# A minibinder for A-type ATP synthase subunit F

The target is A-type ATP synthase subunit F from unclassified *Candidatus* Micrarchaeota.

Target sequence: MEKIIVIGDKQTALGFGVAGVKDSFEAKNNDAEELTAQVLAREDAGILVVTTEVMDSLSLKTRKTLQESSKPVVIVIPSTRESVGKGDDIAAMVKKAIGIELK

Starting binder: SEKKRKKFIKFLIYLSAAPLFLIDIYNSGDSREKRKKKAKNILKVLEQQIEELEEEIEKAEEEDDFFGSPGSYREILRQLKRVRKFIKKFLA

The two are predicted to dock like this:
Amino acid sequence: MEKIIVIGDKQTALGFGVAGVKDSFEAKNNDAEELTAQVLAREDAGILVVTTEVMDSLSLKTRKTLQESSKPVVIVIPSTRESVGKGDDIAAMVKKAIGIELK
Amino acid sequence: SEKKRKKFIKFLIYLSAAPLFLIDIYNSGDSREKRKKKAKNILKVLEQQIEELEEEIEKAEEEDDFFGSPGSYREILRQLKRVRKFIKKFLA
């Protein structure tokens, strides 16, 4: 069974983990490259979700590898950490996040 | 297509954000009534996304045209339904 794997900031990884995505990882100092390499080596990786900030922290070689990957399919999303608790409802937060992703 | 990619990204964002909003509600100092109202809003929006994703899977099966893979769509649907179950439990 193919899995969703997440590499992102603490809040993003928490959200996916609570939702039931067991392979949700917080990228900390200097480990984004290693986490990415581990995911690319897995036979069960169907989708890799990476936050924009984590993607931007990767070397050019690693970013190209992810961009060209067909297994896993790599999806870049914005971090969700800043909108929770700021008065926005979830739909408003998602609309803003989609707008940022298109930058 | 860009439309399919954008919808897929939307479903992923909802999947990550809904649990965080629930955690925020749980940890808030709001009254029980206010917490339930916020959770009902999340539930309503989440049910709309589940329905939309079910329609998207049906359409993609008819056209044999998935963004990513068929397994990817169904996995997201399963996890959205799991979050829905958590919210319903919170409201019970």

All structures and binding outcomes here are computed predictions, not measurements.

## Helix 3 and the face of helix 1

Step 1 makes two substitutions in binder helix 3, R74E and Q79F. R74 has no lasting target contact, while Q79 rests against target G20. With this pair, the binder is predicted to bind worse. No reliable pose emerges, so charge reversal and added bulk both remain suspects. The starting design stays the baseline, the best design so far, on which each step builds.

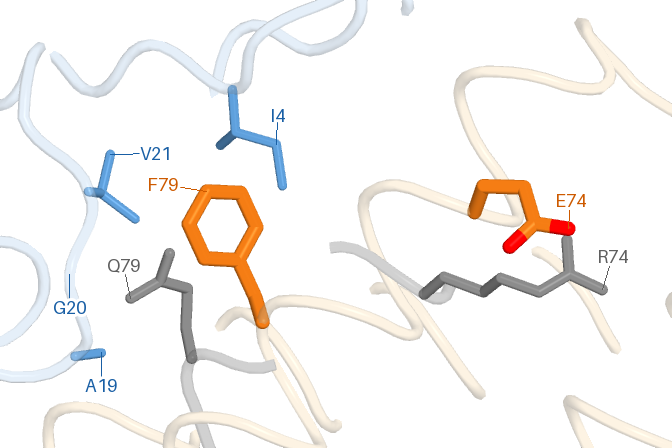
Q79F and R74E near target I4, A19, G20 and V21, with old side chains gray, new ones orange and target residues blue. Throughout, dashed lines are the polar contacts of just the one model drawn; a bond that most other predictions lack is treated as absent in the text.

Step 2 combines K10Q and D24E in helix 1 with R82E in helix 3. The original residues touch target I98, V84 and G20, respectively. If these substitutions were made, binding would probably be compromised. The placement is uncertain, but the shift toward negative charge is one possible cause.

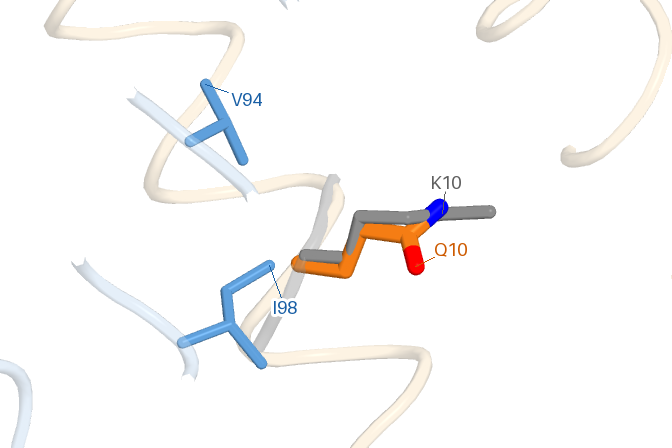
K10Q beside target V94 and I98.

Step 3 tries I13K and V45R. I13 nestles among target P78, M93, V94 and A97, and V45, in helix 2, meets target I90. The variant's predicted binding is judged far worse. No dependable structure results, though placing charges against nonpolar surface probably costs hydration without supplying a partner.

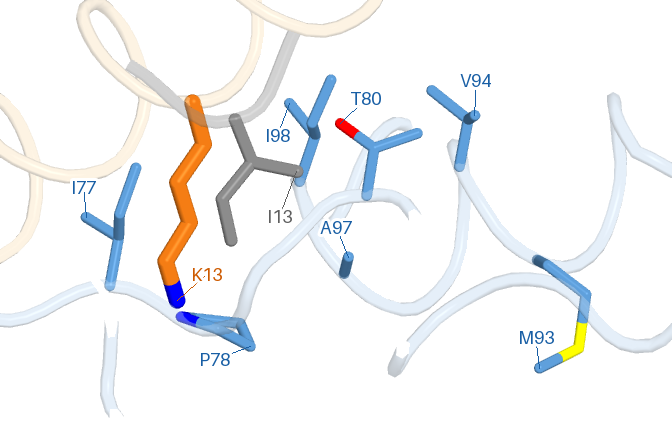
I13K among target P78, M93, V94, A97 and I98.

Step 4 introduces F8L and P19R in helix 1. F8 covers target strand residues I47 and I75, and P19 lies against target G15, V18 and A19. The prediction is a loss for binding. The new contacts are unresolved; leucine may cover less surface, or arginine may crowd the target helix.

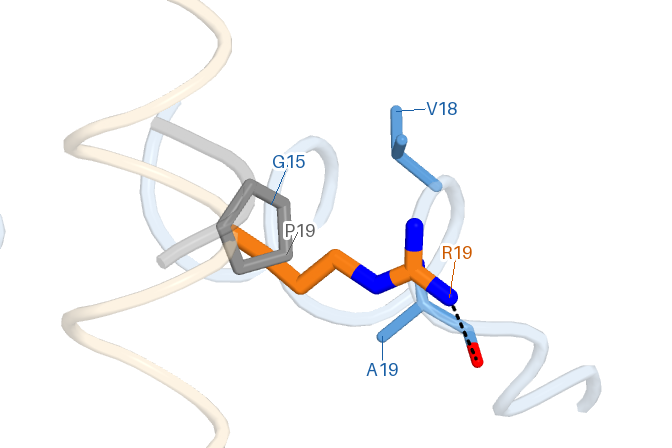
P19R facing target G15, V18 and A19.

Step 5 brings L20F, I23V and I76M. L20 touches target Q11, L14, G15 and V84, I23 touches target L14, and I76 grazes target I4. Assuming the binder acquires all three, the complex is expected to be far less stable. It cannot be modelled with confidence. Since all three positions stay hydrophobic, shape may be the problem. None of the substitutions so far is kept.

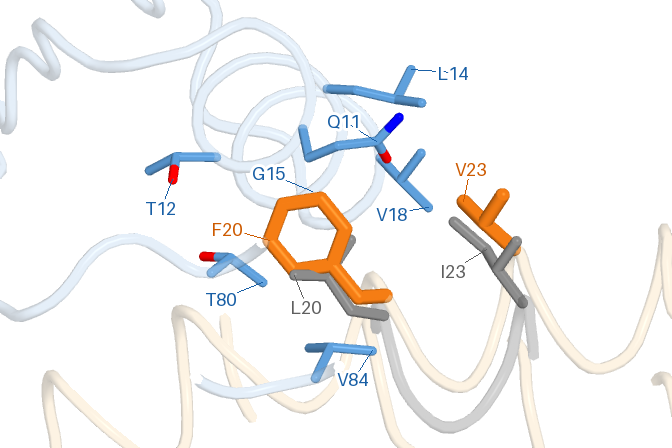
L20F and I23V near target Q11, L14, G15 and V84.

## Around the target's T12–A19 helix

Step 6 pairs Y26K with R82N. Y26, in helix 1, has no persistent contact, and R82 leans on target G20. The pair is predicted to improve binding and enters the baseline. K26 stays clear of the target, while N82 brushes target A19. Elsewhere, binder F21 reaches target G87 and binder K38 forms a salt bridge with target D88, although binder K6 leaves target I98. These distant contacts may explain the gain, but neither substitution can be credited alone.

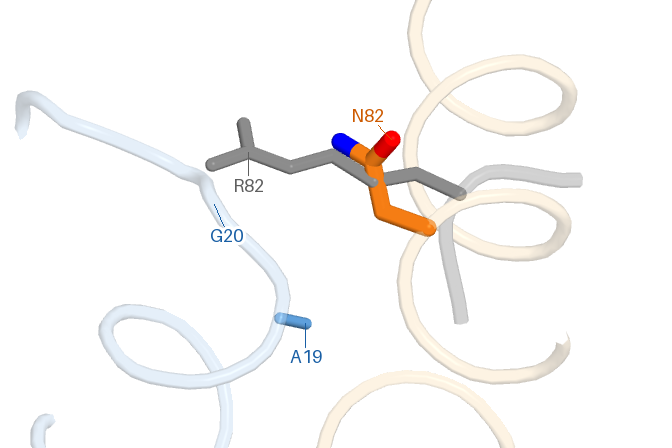
R82N beside target A19 and G20.

Step 7 tests Y14F and I76R. Y14 spans target I90, A91 and V94, and I76 now sits against target I4. With these substitutions, the binder ends up with far worse predicted binding, and both are dropped. No trustworthy pose is found. Arginine seems ill suited to a nonpolar strand contact, but the lost tyrosine hydroxyl could also matter.

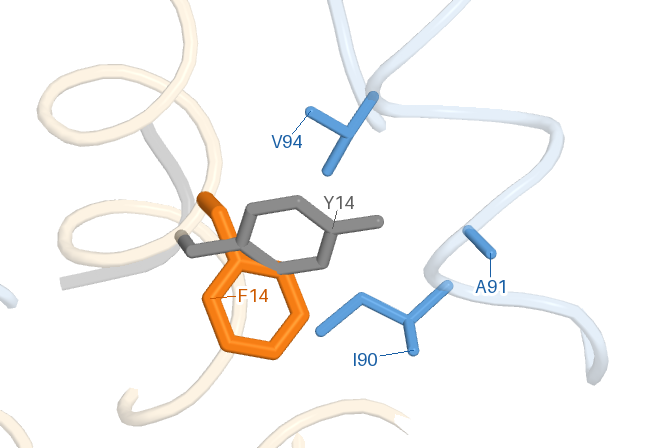
Y14F near target I90, A91 and V94, with the variant laid onto the earlier design's pose.

Step 8 makes S16P and A17N in helix 1 and G68L in the loop before helix 3. S16 touches target F16 and hydrogen-bonds to target T80, A17 meets target V84, and G68 skims target V73. If all three were made, binding would probably be greatly improved, so they join the baseline.

P16 now lies against target G15 and F16, N17 reaches target T80, I90 and M93, and L68 covers target I47 and V73. Binder K10 gains target V94, while binder F8 loses its strand contacts and binder L12 leaves target F16. Leucine supplies hydrophobic surface that glycine lacks, and proline offers a compact ring to the target helix. Together, these changes plausibly outweigh the lost hydrogen bond and packing, though their separate shares are unknown.

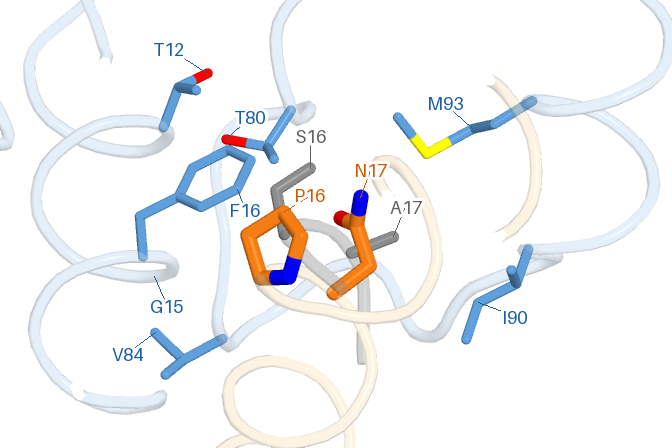
S16P and A17N among target G15, F16, T80, V84, I90 and M93.

Step 9 combines P19G and E75K. P19 now rests on target V18, and E75, in helix 3, on target I4. The variant's computed binding is far worse, and it is set aside. G19 only grazes target G15, V18 and A19, while K75 keeps target I4 and hydrogen-bonds to the backbone of target E2. The binder shifts, restoring its F8 contacts but separating its I13 from target V94 and its N17 from target I90. Trading a rigid ring for flexible glycine may loosen helix 1.

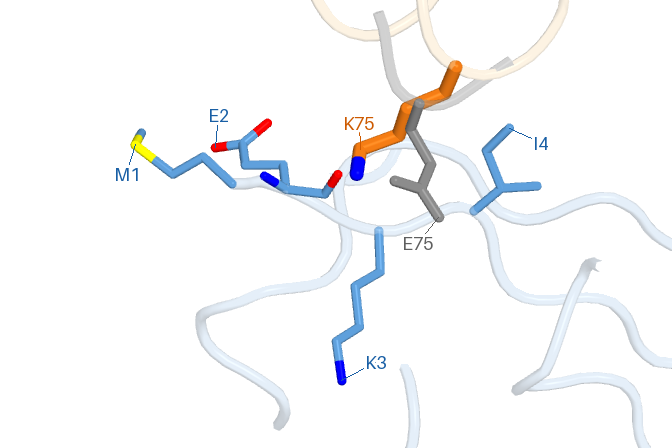
E75K near target E2 and I4.

Step 10 tries L15Y and S69A. L15 fits against target F16 and A19, and loop residue S69 hydrogen-bonds to target E2. The model indicates a large loss for binding, and the baseline stands. The pose is uncertain. Alanine cannot provide serine's side-chain hydrogen bond, and tyrosine may be too large for leucine's place.

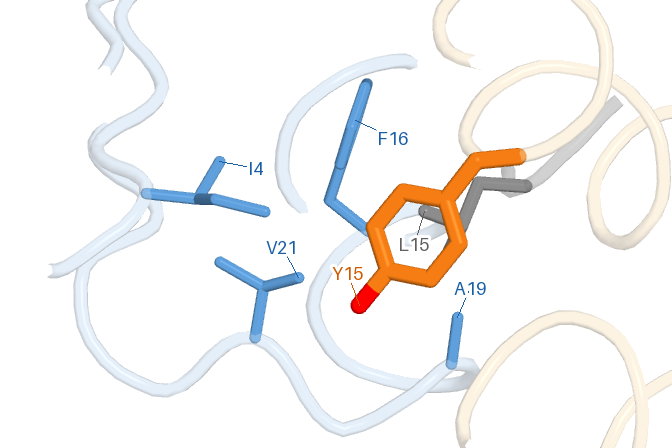
L15Y beside target I4, F16, A19 and V21.

Step 11 makes P19A, L20G and Q79L. P19 touches target V18, L20 touches target L14, G15 and T80, and Q79 touches target G20 and V21. With these in place, the complex is expected to be far less stable, so they are discarded. A19 of the binder meets target G15 and V18, and L79 retains glutamine's partners, but G20 of the binder makes no stable contact. The pose moves, weakening helix 1's hold on target I90 and V94. Removing the leucine side chain is a likely contributor.

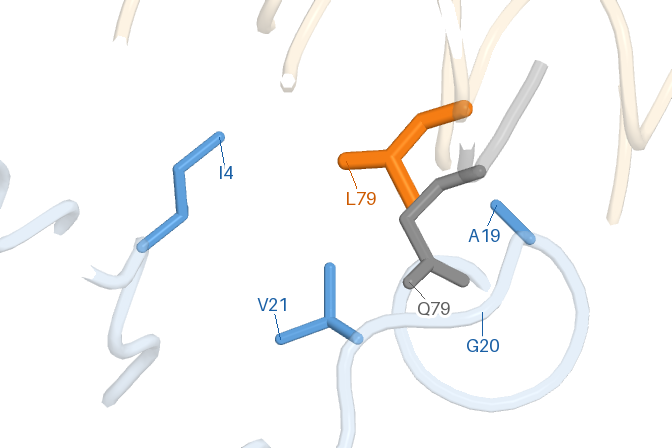
Q79L near target I4, A19, G20 and V21.

Step 12 pairs E63D in helix 2 with F86L in helix 3. E63 makes no regular contact, and F86 lies on target V18. The pair is predicted to improve binding and is carried forward. D63 remains off the interface and L86 keeps target V18. Leucine may fit more comfortably, but the unchanged contacts do not explain the gain.

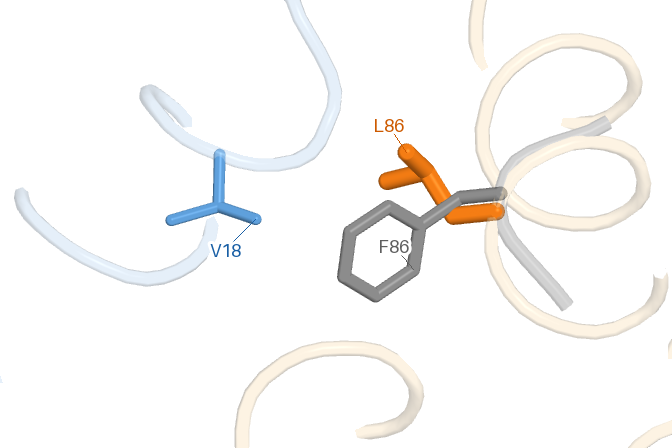
F86L against target V18.

Step 13 tests P19A again, now with D65H. P19 contacts target V18, while loop residue D65 has no settled partner. Here the binder ends up with far worse predicted binding, and neither substitution is kept. Alanine touches target V18 and A19, and H65 stays unengaged. Binder L86 loses target V18, and binder K6 loses target I98, a contact the baseline had regained. Proline may help position the surrounding interface, although D65H could contribute.

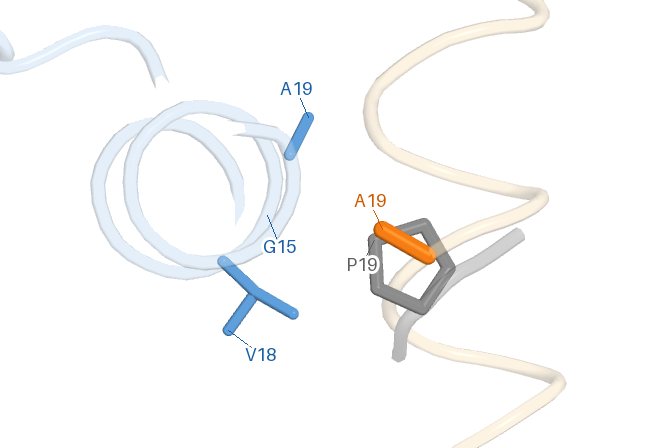
P19A facing target G15, V18 and A19.

## The target's C-terminal helix and strands

Step 14 introduces I9V and L20Q in helix 1. I9 contacts target I98, and L20 covers target L14, G15 and T80. Were both made, binding would probably be severely compromised, so the baseline holds. V9 only skims target I75 through P78, and Q20 only brushes target Q11 and I90. Binder Y14 trades target I90 for I98. A shorter side chain at 9 and a polar one at 20 probably weaken two hydrophobic supports.

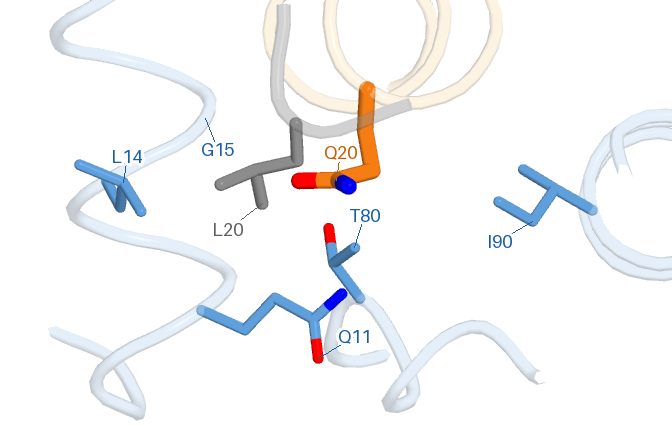
L20Q near target Q11, L14, G15, T80 and I90.

Step 15 combines I9T with Q79F. The original residues meet target I98 and target G20 and V21, respectively. The variant's predicted binding is far worse, and it is rejected. T9 moves to target I75, and F79 spreads over target I4, F16, A19 and V21. Yet the pose shifts, and binder K6, I13 and Y14 lose target I98, V94 and I90, respectively. The ring's extra packing apparently cannot offset these losses.

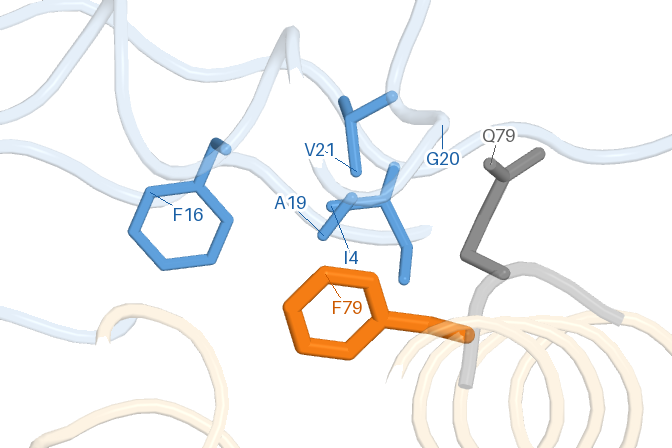
Q79F among target I4, F16, A19, G20 and V21.

Step 16 tries I9T, Y14F and S72R. I9 touches target I98, Y14 touches target I90 and V94, and S72, in helix 3, hydrogen-bonds to target E2. The computed result is a loss for binding, leaving the baseline unchanged. R72 forms a salt bridge with target E2, hydrogen-bonds to the backbone of target G46 and touches target I47. However, T9 again moves to target I75, F14 exchanges target I90 for I98, and binder I13 loses target V94. Disturbed helix 1 packing may outweigh the new polar bonds.

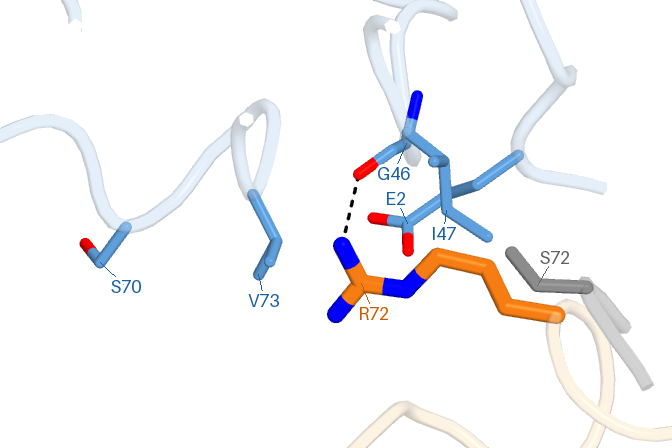
S72R near target E2, G46 and I47.

Step 17 makes S72R, E75D and K85D, all in helix 3. S72 bonds to target E2, E75 rests on target I4, and K85 has no lasting contact. Assuming all three, the complex is predicted to be far less stable, and none is adopted. R72 again pairs with target E2, but the shorter D75 scarcely reaches target I4, and D85 stays unengaged. Binder K6, I13 and N17 lose target I98, V94 and M93, respectively, suggesting that the salt bridge cannot compensate for lost packing.

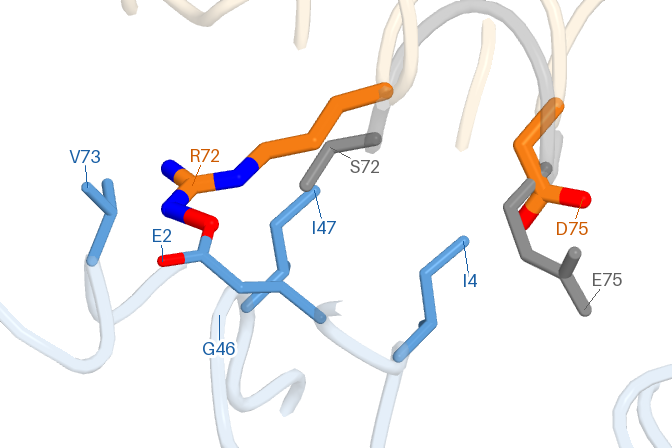
S72R and E75D near target E2, I4, G46, I47 and V73.

## The whole interface

The best design comes from step 12 and carries S16P, A17N, Y26K, E63D, G68L, R82N and F86L. Its interface is modelled with confidence, and its predicted binding is far better than the starting binder's.

Final binder: SEKKRKKFIKFLIYLPNAPLFLIDIKNSGDSREKRKKKAKNILKVLEQQIEELEEEIEKAEEDDDFFLSPGSYREILRQLKNVRKLIKKFLA

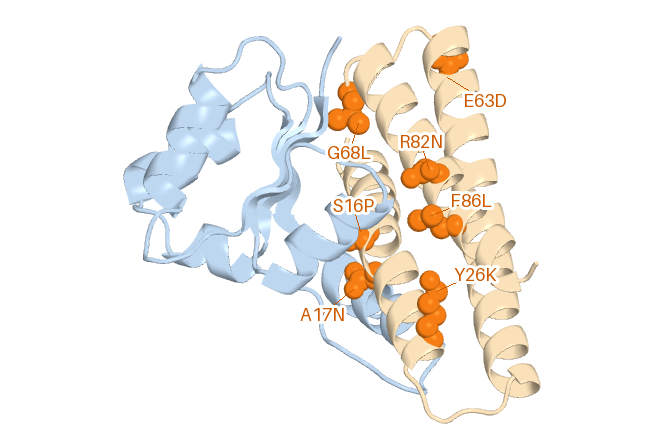
The final complex, with the target pale blue, the binder pale orange and side chains that differ from the start shown as orange spheres.

Because substitutions come in groups, preferences at single positions are inferences. The predictions favor a largely nonpolar face on binder helix 1. Binder I9, I13 and Y14 hold the target's C-terminal helix at I90, M93, V94 and I98, supported by N17. Binder L15, P16, P19 and L20 fit the target helix from L14 to A19, where leucines and compact proline rings appear to suit the surface.

On the target's strands, the predictions favor hydrophobic side chains at binder positions 12, 68 and 76, with the long E75 reaching target I4. Small or neutral polar residues serve the edges: binder S69 and S72 bond to target E2, N82 bonds to the backbone of target A19, and Q79 rests on target G20 and V21. Binder L86 covers target V18.

The predictions disfavor variants that put charges on nonpolar contacts, shrink I9, replace P19 or L20, or add aromatic bulk at 15 or 79. Above all, they favor preserving helix 1's packing around target I90 and V94 over adding an extra ring or salt bridge elsewhere.